# Reading an Antibody Interface on Thioredoxin, One Change at a Time

## The surface and the starting binder

The target is a bacterial thioredoxin, a small protein that reduces disulfide bonds in other proteins. The binder is an antibody Fv, made of a heavy chain (HC) and a light chain (LC), each numbered sequentially from its first residue. Both the structures and the binding outcomes here are computed; nothing has been measured at the bench.

Target sequence: MSFITTYCSHCFTRNRLPVTHIDTSAKCGRCKALLFSQTPCLGKADNFDTLINSDIPVVVDFWASWCGPCQQFAPVFHEVAHELEPRMRFVKVDTEQQSTIAARYAIRSIPTLMVFKQGKLVNQINGSLPKSMFKQWLEQFMDV

Starting binder: VH: QVQLQQSDAELVKPGASVKISCKASGYSVDILFIHWVKQKPEQGLEWIGYILDEVNLTKYNEKFKGKATLTADKSSSTAYMQLNSLTSEDSAVYFCKMATSSYWGQGTTLTVSS VL: DIVMTQSQKFMSTSLGNRVSVTCKASQNVGDDVAWFQQKPGQSPKTLIYSASYRYSGVPDRFTGSGSGTDFTLTINNVQSEDLAEYFCQQYHTDPYTFGGGTKLEIK

Modelled complex:
């Protein structure tokens, strides 16, 4: 039986569960909330390493409130999070508020989309995508 | 789970304005992405618009521009819809809905009496 | 605006039967369709998103299918609590639009 480890959407406690139990009804062992909220989590200095260190692939949207293209992409990112979690995990990082994270990954333009697996950057796109292309891009990182 | 609690029913006169609230509570309500929907028995359901407070984005169905104004207060996890220049055609039940959940608010009945 | 058409306004059935509620979009909406249940005197509840995915807590007797322009909500083994009106909605293109609804009656 294969196991995976990922964070709780509510309390960020790491949970280990069998791959056969990864569905939208799974509960966090610590806080008893739904493990997968199907909404993006806010990446901040105190949780970012926990969020990207997930066996389930994590896509991160680096954005800022002054960025028009980021604003236009935000509804797409939220809709796809609702549709694809728990097959992917979804994180947003406000580069204005999280400058240390933005510097660590050399964010020079926004929006930037990065995919992480087990803490390691595996792919990125500088810019945003239409919804159907975004889903197609993400599918290459999903196990099934 | 997220729960949405709307303000109480309103009875108002033509020409007035009303502000309907929608308070989100429950686990992890960090981002408000709230849709508003109008329901009249004979006319079905109409999408009014949404507010995504994370990026200060509002979007309106063209039919409701000038009629509805959507705002949010992140500190209280509350979205608001103001309806202006009320007429009898505005009498309806108004729902708020989180964009990413199965649950709708309980509805707010607005009656505009001439 | 994209018109969502539910051609049957009323459907009647008996307990335990299978029913299918249909919805047709006036143009391609991909899989960006949701289905809602509204019981008399209550607010709507979302059953299906992305054409075929059930929300947590929705019985598996509810299934959604279709893509593009033709969509179906199927209710297997109809129960007495399924007495409701069912609406489709597209969320592909602004403005988001709803079907006119289908009222399910149980004989």
């Amino acid at each position: 039986m294969s196991f995976i480890t990922t964070y709780c959407s509510h309390c960020f406690t790491r949970n280990r569960l069998p791959v056969t139990h990864i569905d939208t009804s799974a509960k966090c062992g610590r806080c008893k909330a739904l493990l997968f909220s199907q909404t993006p989590c806010l990446g901040k200095a105190d949780n970012f390493d926990t969020l990207i260190n997930s066996d389930i692939p994590v896509v991160v949207d680096f954005w800022a409130s002054w960025c028009g293209p980021c604003q236009q992409f935000a509804p797409v990112f939220h809709e796809v999070a609702h549709e694809l979690e728990p097959r992917m995990r979804f994180v947003k990082v406000d580069t204005e508020q999280q400058s240390t994270i933005a510097a660590r990954y050399a964010i020079r333009s926004i929006p930037t989309l990065m995919v992480f697996k087990q803490g390691k950057l595996v792919n990125q796109i500088n810019g945003s995508l239409p919804k159907s292309m975004f889903k197609q891009w993400l599918e290459q990182f999903m196990d099934v | 789970q997220v729960q949405l609690q709307q303000s109480d029913a309103e009875l108002v006169k033509p020409g007035a304005s009303v502000k309907i609230s929608c308070k989100a509570s429950g686990y992890s309500v960090d981002i408000l992405f709230i849709h508003w929907v109008k329901q009249k028995p004979e006319q079905g359901l109409e999408w009014i618009g949404y507010i995504l407070d994370e990026v200060n984005l509002t979007k309106y169905n063209e039919k409701f521009k000038g009629k509805a104004t959507l705002t949010a207060d992140k500190s209280s996890s509350t979205a608001y819809m103001q309806l202006n220049s009320l007429t009898s055609e505005d009498s309806a039940v108004y729902f708020c809905k989180m964009a990413t959940s199965s649950y709708w608010g309980q509805g707010t009945t607005l009656t505009v009496s001439s | 605006d994209i018109v969502m058409t539910q051609s049957q306004k009323f459907m009647s059935t008996s307990l335990g039967n299978r029913v299918s509620v249909t919805c047709k979009a006036s143009q391609n909406v991909g899989d960006d369709v949701a289905w809602f249940q509204q019981k008399p005197g209550q607010s709507p509840k979302t059953l299906i998103y992305s054409a075929s995915y059930r929300y947590s807590g929705v019985p598996d007797r509810f299934t959604g299918s279709g893509s593009g322009t033709d969509f179906t909500l199927t209710i297997n083994n109809v129960q007495s609590e399924d007495l409701a009106e069912y609406f489709c909605q597209q969320y592909h293109t602004d403005p988001y639009t709803f079907g006119g609804g289908t009222k399910l009656e149980i004989k």

The surface that the binder covers mixes greasy and charged ground. Target residues L42, A74, P75 and H78 form a largely nonpolar patch, with W63 and Q71 beside it. Around this lie charged residues: K92 on one side, and E79, E83, R87, K131 and K135 on another.

The heavy chain covers the greasy part. HC I31 rests on L42 and H78, HC F33 on P75 and H78, and HC L52 on A74, P75 and H78, while HC L57 reaches P75. HC E54 forms a salt bridge with K92. The light chain faces the charged part, where LC D32 pairs with K131 and LC Y49, S50 and Y91 gather around E83.

Each step below tests one or more changes on the parent sequence, meaning the best design so far. A change is carried forward only if the predicted binding improves.

## Step 1: HC I31T

HC I31T replaces an isoleucine in CDR-H1. A note on this binder: the change is predicted to make it bind the target worse, so the parent sequence stays as it was.

In the parent, I31 lies against target residues L42 and H78. The model of the variant is too uncertain to show what T31 does instead. Threonine is smaller and more polar than isoleucine, which probably suits the greasy side chain of L42 less well.

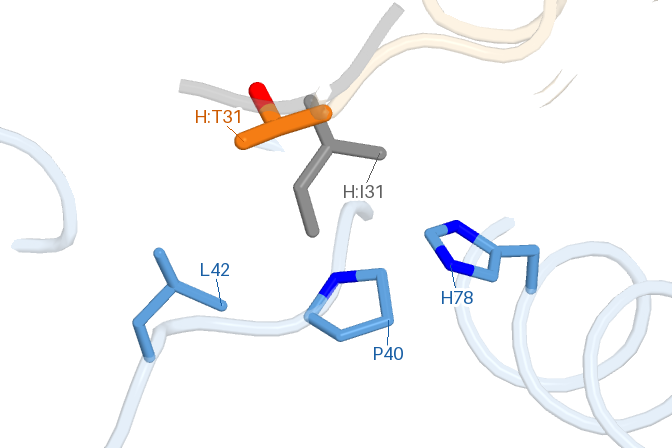
HC I31T near target residues P40, L42 and H78, with the old side chain in gray, the new one in orange and the target in blue. Here and below, any dashes link polar atoms that lie close in one sampled model; the text follows the consensus of the predictions, so the two can differ.

## Step 2: HC I31T/HC F33Y/LC V33L

This step combines HC I31T with HC F33Y, also in CDR-H1, and LC V33L in CDR-L1. The takeaway for the trio is that predicted binding deteriorates, and none of the changes is kept.

HC F33 sits on P75 and H78 of the target, whereas LC V33 has no lasting contact with it. Tyrosine keeps the aromatic ring of phenylalanine but adds a polar hydroxyl, which may be unwelcome in this greasy patch. The new contacts cannot be read reliably, and the separate effects of F33Y and V33L remain unknown.

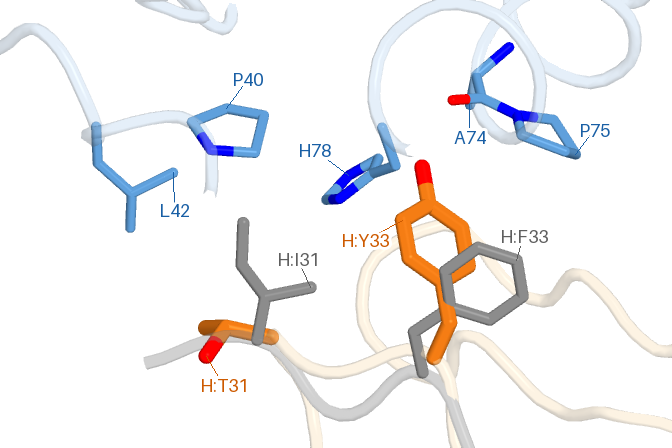
HC I31T and HC F33Y near target residues P40, L42, A74, P75 and H78.

## Step 3: HC T100S

HC T100S trims a threonine in CDR-H3 to serine. Scoring suggests far better binding to the target, so S100 joins the parent sequence.

T100 packs against target residue H82 and forms a hydrogen bond to it through its backbone. In the new model, S100 turns to E79 instead, with one hydrogen bond from its backbone and another from its side chain. Elsewhere, LC Y53 now lies against R87, while the backbone hydrogen bond from HC V55 to Q71 is lost. Serine keeps the hydroxyl and drops a methyl group, and the smaller side chain may let the loop settle closer to E79.

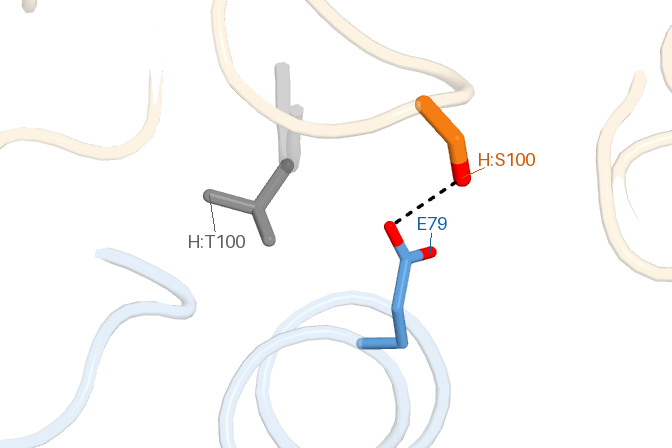
HC T100S near target residue E79.

## Step 4: HC S28P/HC L57V/HC S101A

Here HC S28P in CDR-H1, HC L57V in CDR-H2 and HC S101A in CDR-H3 are made together. For this variant, the predicted affinity declines sharply, and the parent sequence is unchanged.

In the parent, S28 only grazes H10 of the target, L57 packs against P75, and S101 makes a backbone hydrogen bond to H82. None of the replacements has a dependable position in the model. Valine is shorter than leucine, so weaker cover over P75 is a plausible part of the loss, but the three effects cannot be separated here.

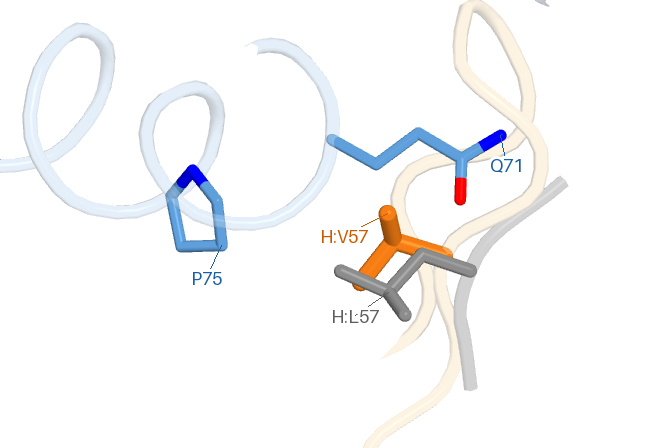
HC L57V near target residues Q71 and P75.

## Step 5: HC I31T/HC A99G/LC V33L

HC I31T returns, now with HC A99G in CDR-H3 and LC V33L in CDR-L1. Probably, the combination leaves the binder holding the target much less tightly, and the parent sequence stands.

I31 again gives up its place on L42 and H78. A99 has only slight contact with E79 and H82, and LC V33 has none that lasts. Losing the greasy isoleucine likely contributes, as in the first step. Glycine also makes a chain more flexible, but its share of the drop is not isolated, and the modelled contacts of the variant are unclear.

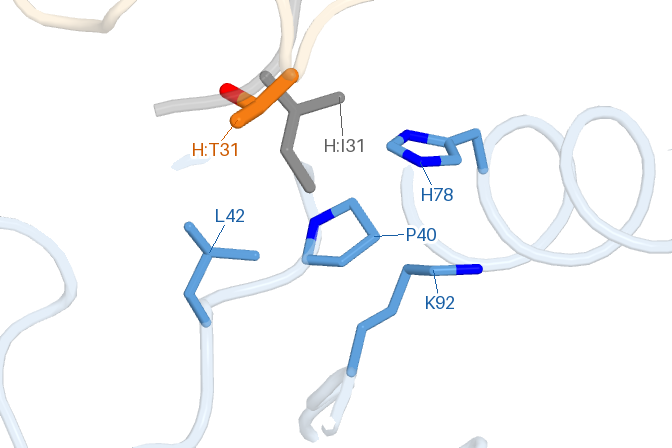
HC I31T near target residues P40, L42, H78 and K92.

## Step 6: HC Y27L/HC F33A/LC S56I

This step joins HC Y27L and HC F33A, both in CDR-H1, with LC S56I in CDR-L2. According to the prediction, the variant binds the target far worse than the parent sequence, which is therefore retained.

F33 has the most to lose: in the parent it covers P75, H78 and E79. Y27 merely brushes T39, and LC S56 lightly meets T24 and S25. Alanine has neither the bulk nor the aromatic ring of phenylalanine, so a gap over P75 and H78 is a reasonable suspicion. The variant's own contacts are not resolved, and the other two changes may also matter.

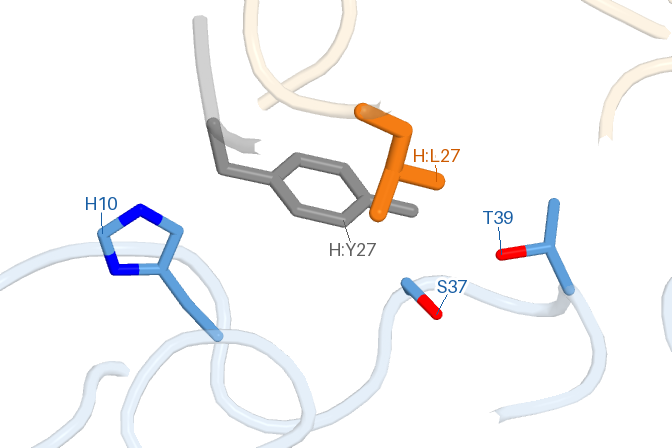
HC Y27L near target residues H10, S37 and T39.

## Step 7: HC L57V

HC L57V now stands alone in CDR-H2. The note for this binder is that the change is predicted to make it bind the target worse, so L57 stays.

This time the new contact is visible. L57 packs on P75, while V57 touches Q71 instead. The likely cost is an exchange of greasy contact with a proline for contact with a polar glutamine, made by a smaller side chain.

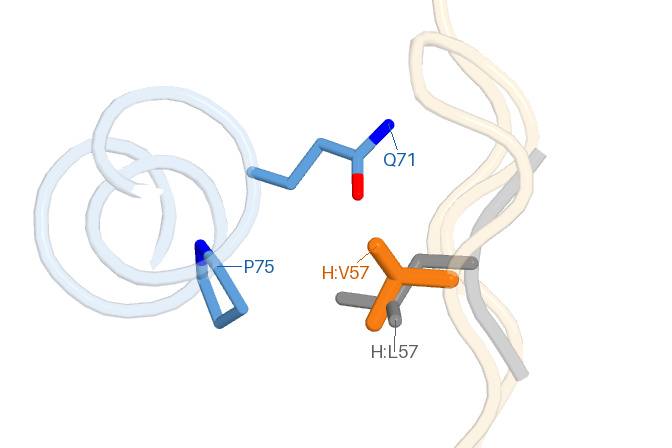
HC L57V near target residues Q71 and P75.

## Step 8: HC S28P

HC S28P is also tested by itself, near the start of CDR-H1. The takeaway is that predicted binding deteriorates badly, and S28 remains in the parent sequence.

The contacts offer little explanation. S28 only skims H10 of the target, and P28 has no trustworthy placement. Proline is more rigid than serine, so it may disturb the loop around it rather than a contact of its own.

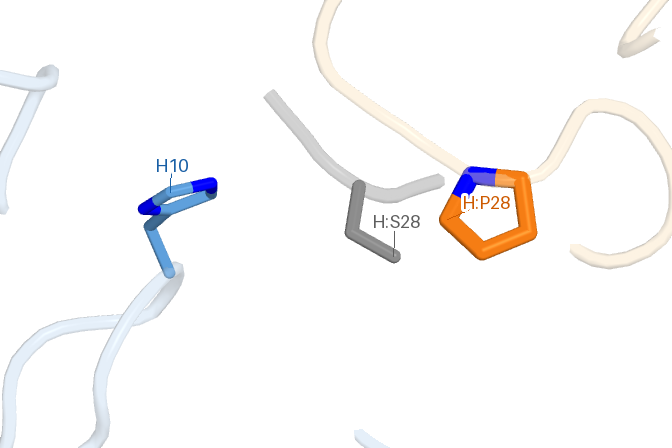
HC S28P near target residue H10.

## Step 9: LC S50V

LC S50V changes a serine in CDR-L2 to valine. Scoring suggests much poorer binding to the target, and the change is dropped.

S50 forms a hydrogen bond with E83 in the parent. Valine is nonpolar and its side chain cannot form one, which would leave a charged target residue facing a greasy group. That is the likeliest reason, although the variant's model is not firm enough to confirm it.

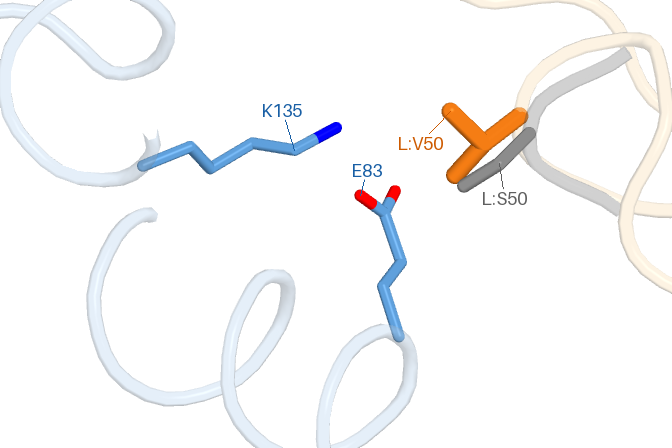
LC S50V near target residues E83 and K135.

## Step 10: HC S28P/HC V29N/HC S101A

HC S28P and HC S101A appear together again, now with HC V29N beside the proline in CDR-H1. For this variant, the predicted affinity improves, and all three changes enter the parent sequence.

P28 now packs on H10 and S37, and the side chain of N29 forms a hydrogen bond to the backbone of P40. V29 had no steady contact. A101 gives up the backbone hydrogen bond that S101 made to H82. On the light chain, Y53 gains a hydrogen bond to R87, while D32 no longer packs on K131. Asparagine's polar side chain offers a bond that valine cannot, so N29 may help P28 fit. V29N is never tested alone, however, so the credit belongs to the group.

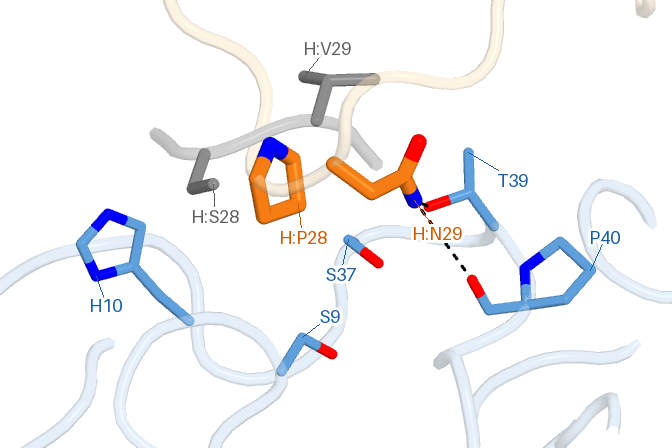
HC S28P and HC V29N near target residues S9, H10, S37, T39 and P40.

## Step 11: HC L52I

HC L52I swaps one greasy residue for another in CDR-H2. Probably, it leaves the binder holding the target far less tightly, so L52 is kept.

L52 lies across A74, P75 and H78, at the heart of the nonpolar patch. Isoleucine is just as greasy and has the same number of atoms, but it branches closer to the backbone. Shape, rather than greasiness, is therefore the likely problem, though the model does not settle where I52 goes.

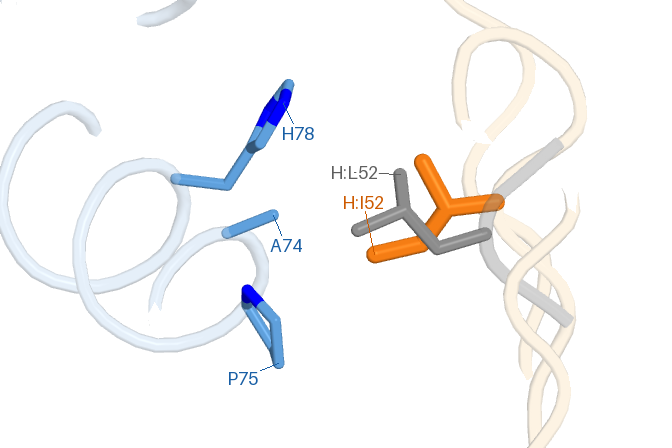
HC L52I near target residues A74, P75 and H78.

## Step 12: LC S50N

LC S50N returns to the CDR-L2 position beside E83. According to the prediction, this variant binds the target about as well as the parent sequence, and S50 is retained.

In the current parent, S50 has only a light touch on E83. N50 packs on E83 and adds a hydrogen bond to K135, yet these extra contacts bring no predicted gain. Asparagine is polar, like serine, which may be why it is tolerated where valine was not.

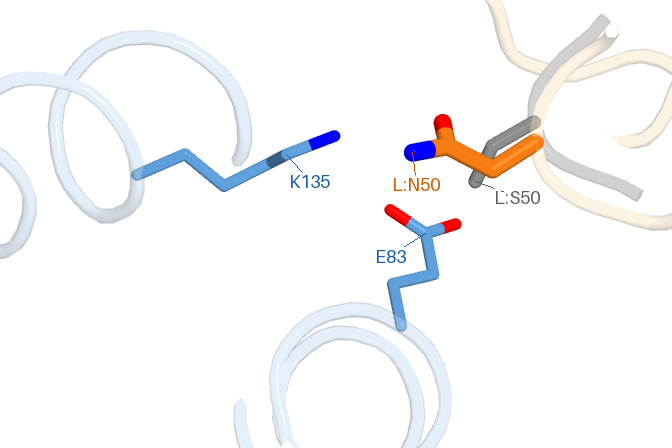
LC S50N near target residues E83 and K135.

## Step 13: LC Y55H

LC Y55H replaces a tyrosine in CDR-L2 with histidine. The note for this binder is that the change is predicted to make it bind the target better, and H55 joins the parent sequence.

The contacts do not explain why. Y55 met H82 in the starting model, but in the current parent it has no steady contact with the target, and neither does H55. Any benefit would have to be indirect, and its source is unknown.

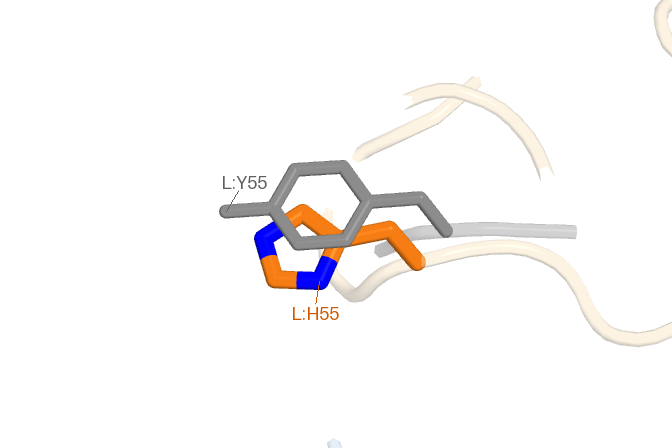
LC Y55H, with no target residue close enough to be drawn.

## Step 14: HC I31T/HC L57V/LC Y96N

HC I31T and HC L57V are paired here with LC Y96N in CDR-L3. The takeaway is that predicted binding deteriorates, and the parent sequence holds.

T31 still packs on H78 but loses L42, and V57 again trades P75 for Q71. LC Y96 had only a faint contact with E79, and N96 has none. LC S50 also loses its packing on E83. Reduced greasy contact on the heavy chain is a likely cause, since each of its two changes also lowered predicted binding alone.

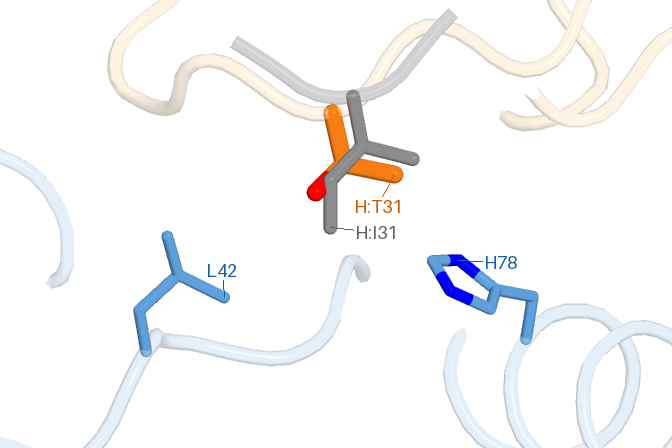
HC I31T near target residues L42 and H78.

## Step 15: LC D31N

LC D31N removes a negative charge from CDR-L1. Scoring suggests essentially unchanged binding to the target, so D31 stays.

Neither D31 nor N31 has a steady contact with the target. With no partner nearby, the lost charge probably has little to act on.

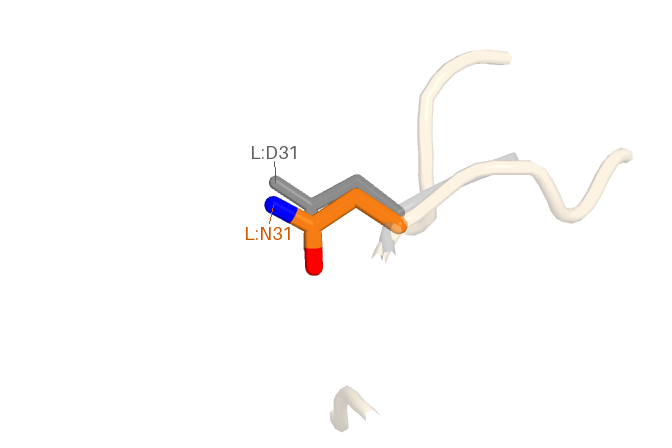
LC D31N, with no target residue close enough to be drawn.

## Step 16: HC D53T

HC D53T removes a negative charge from CDR-H2. For this variant, the predicted affinity holds roughly steady, and D53 is kept.

Neither D53 nor T53 settles against the target. HC I31 loses its packing on H78 in the new model, but without a clear predicted penalty. As D53 has no partner on the target, its charge appears to matter little.

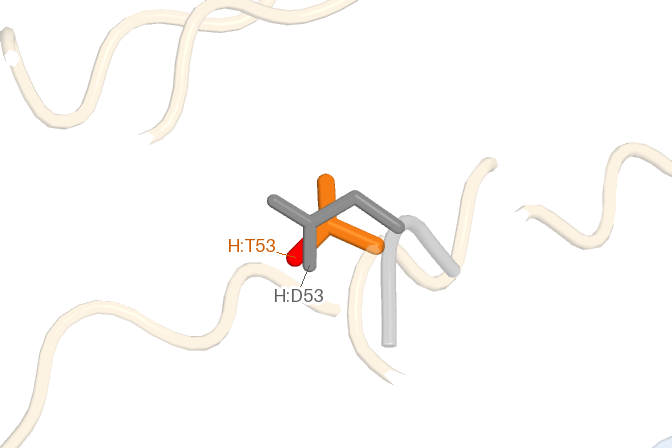
HC D53T, with no target residue close enough to be drawn.

## The final design

The best design overall is the parent sequence as it stood after LC Y55H. It carries HC S28P, V29N, T100S and S101A together with LC Y55H, and its predicted binding is far better than that of the starting binder.

Final binder: VH: QVQLQQSDAELVKPGASVKISCKASGYPNDILFIHWVKQKPEQGLEWIGYILDEVNLTKYNEKFKGKATLTADKSSSTAYMQLNSLTSEDSAVYFCKMASASYWGQGTTLTVSS VL: DIVMTQSQKFMSTSLGNRVSVTCKASQNVGDDVAWFQQKPGQSPKTLIYSASYRHSGVPDRFTGSGSGTDFTLTINNVQSEDLAEYFCQQYHTDPYTFGGGTKLEIK

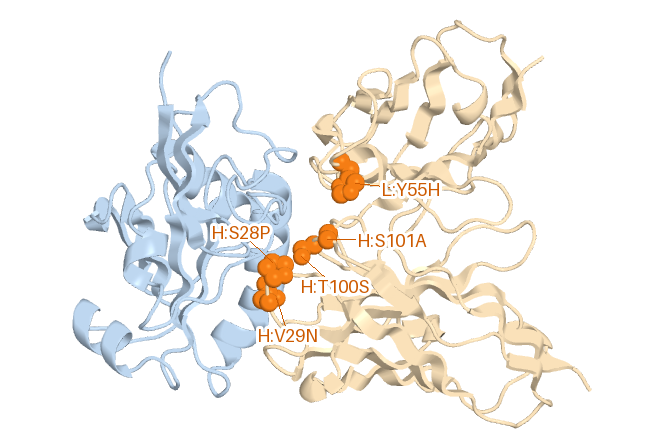
The whole final complex, with the target in pale blue, the binder in pale orange, and the side chains that differ from the start shown as orange spheres.

## What this target wants from a binder

The predictions favor a heavy chain that covers L42, A74, P75 and H78 with well-fitted greasy side chains. Position 52 wants leucine; even isoleucine is predicted to cost a great deal. Position 57 also prefers leucine to the shorter valine, and position 31 prefers isoleucine to threonine. At position 33, phenylalanine is the safe choice, though its replacements were tested only alongside other changes.

Next to this patch, HC E54 pairs with K92 and hydrogen-bonds to H78. It was never varied, so its importance is inferred from charge alone. The same caution applies to LC D32, which pairs with K131, and to LC Y49, Y53 and Y91, which reach Q38, H82, E83 and R87.

Facing E83, LC position 50 favors a small polar residue: serine and asparagine are predicted to do about equally well, and valine much worse. At HC position 100, serine is strongly preferred to threonine. Its partner is less certain, since S100 meets E79 when first introduced but H82 in the final model.

HC position 28 depends on its surroundings. Proline is predicted to be harmful alone but acceptable with N29 and A101, and N29 is the plausible helper rather than a proven one. LC H55 is favored for reasons the contacts do not reveal.

What to avoid, then, is shrinking or reshaping the greasy heavy-chain residues, placing a nonpolar side chain against E83, and introducing a proline without testing its neighbors. Positions without target contact, such as LC 31 and HC 53, appear to tolerate the changes tried, but LC 55 is a reminder that a distant residue can still shift the prediction.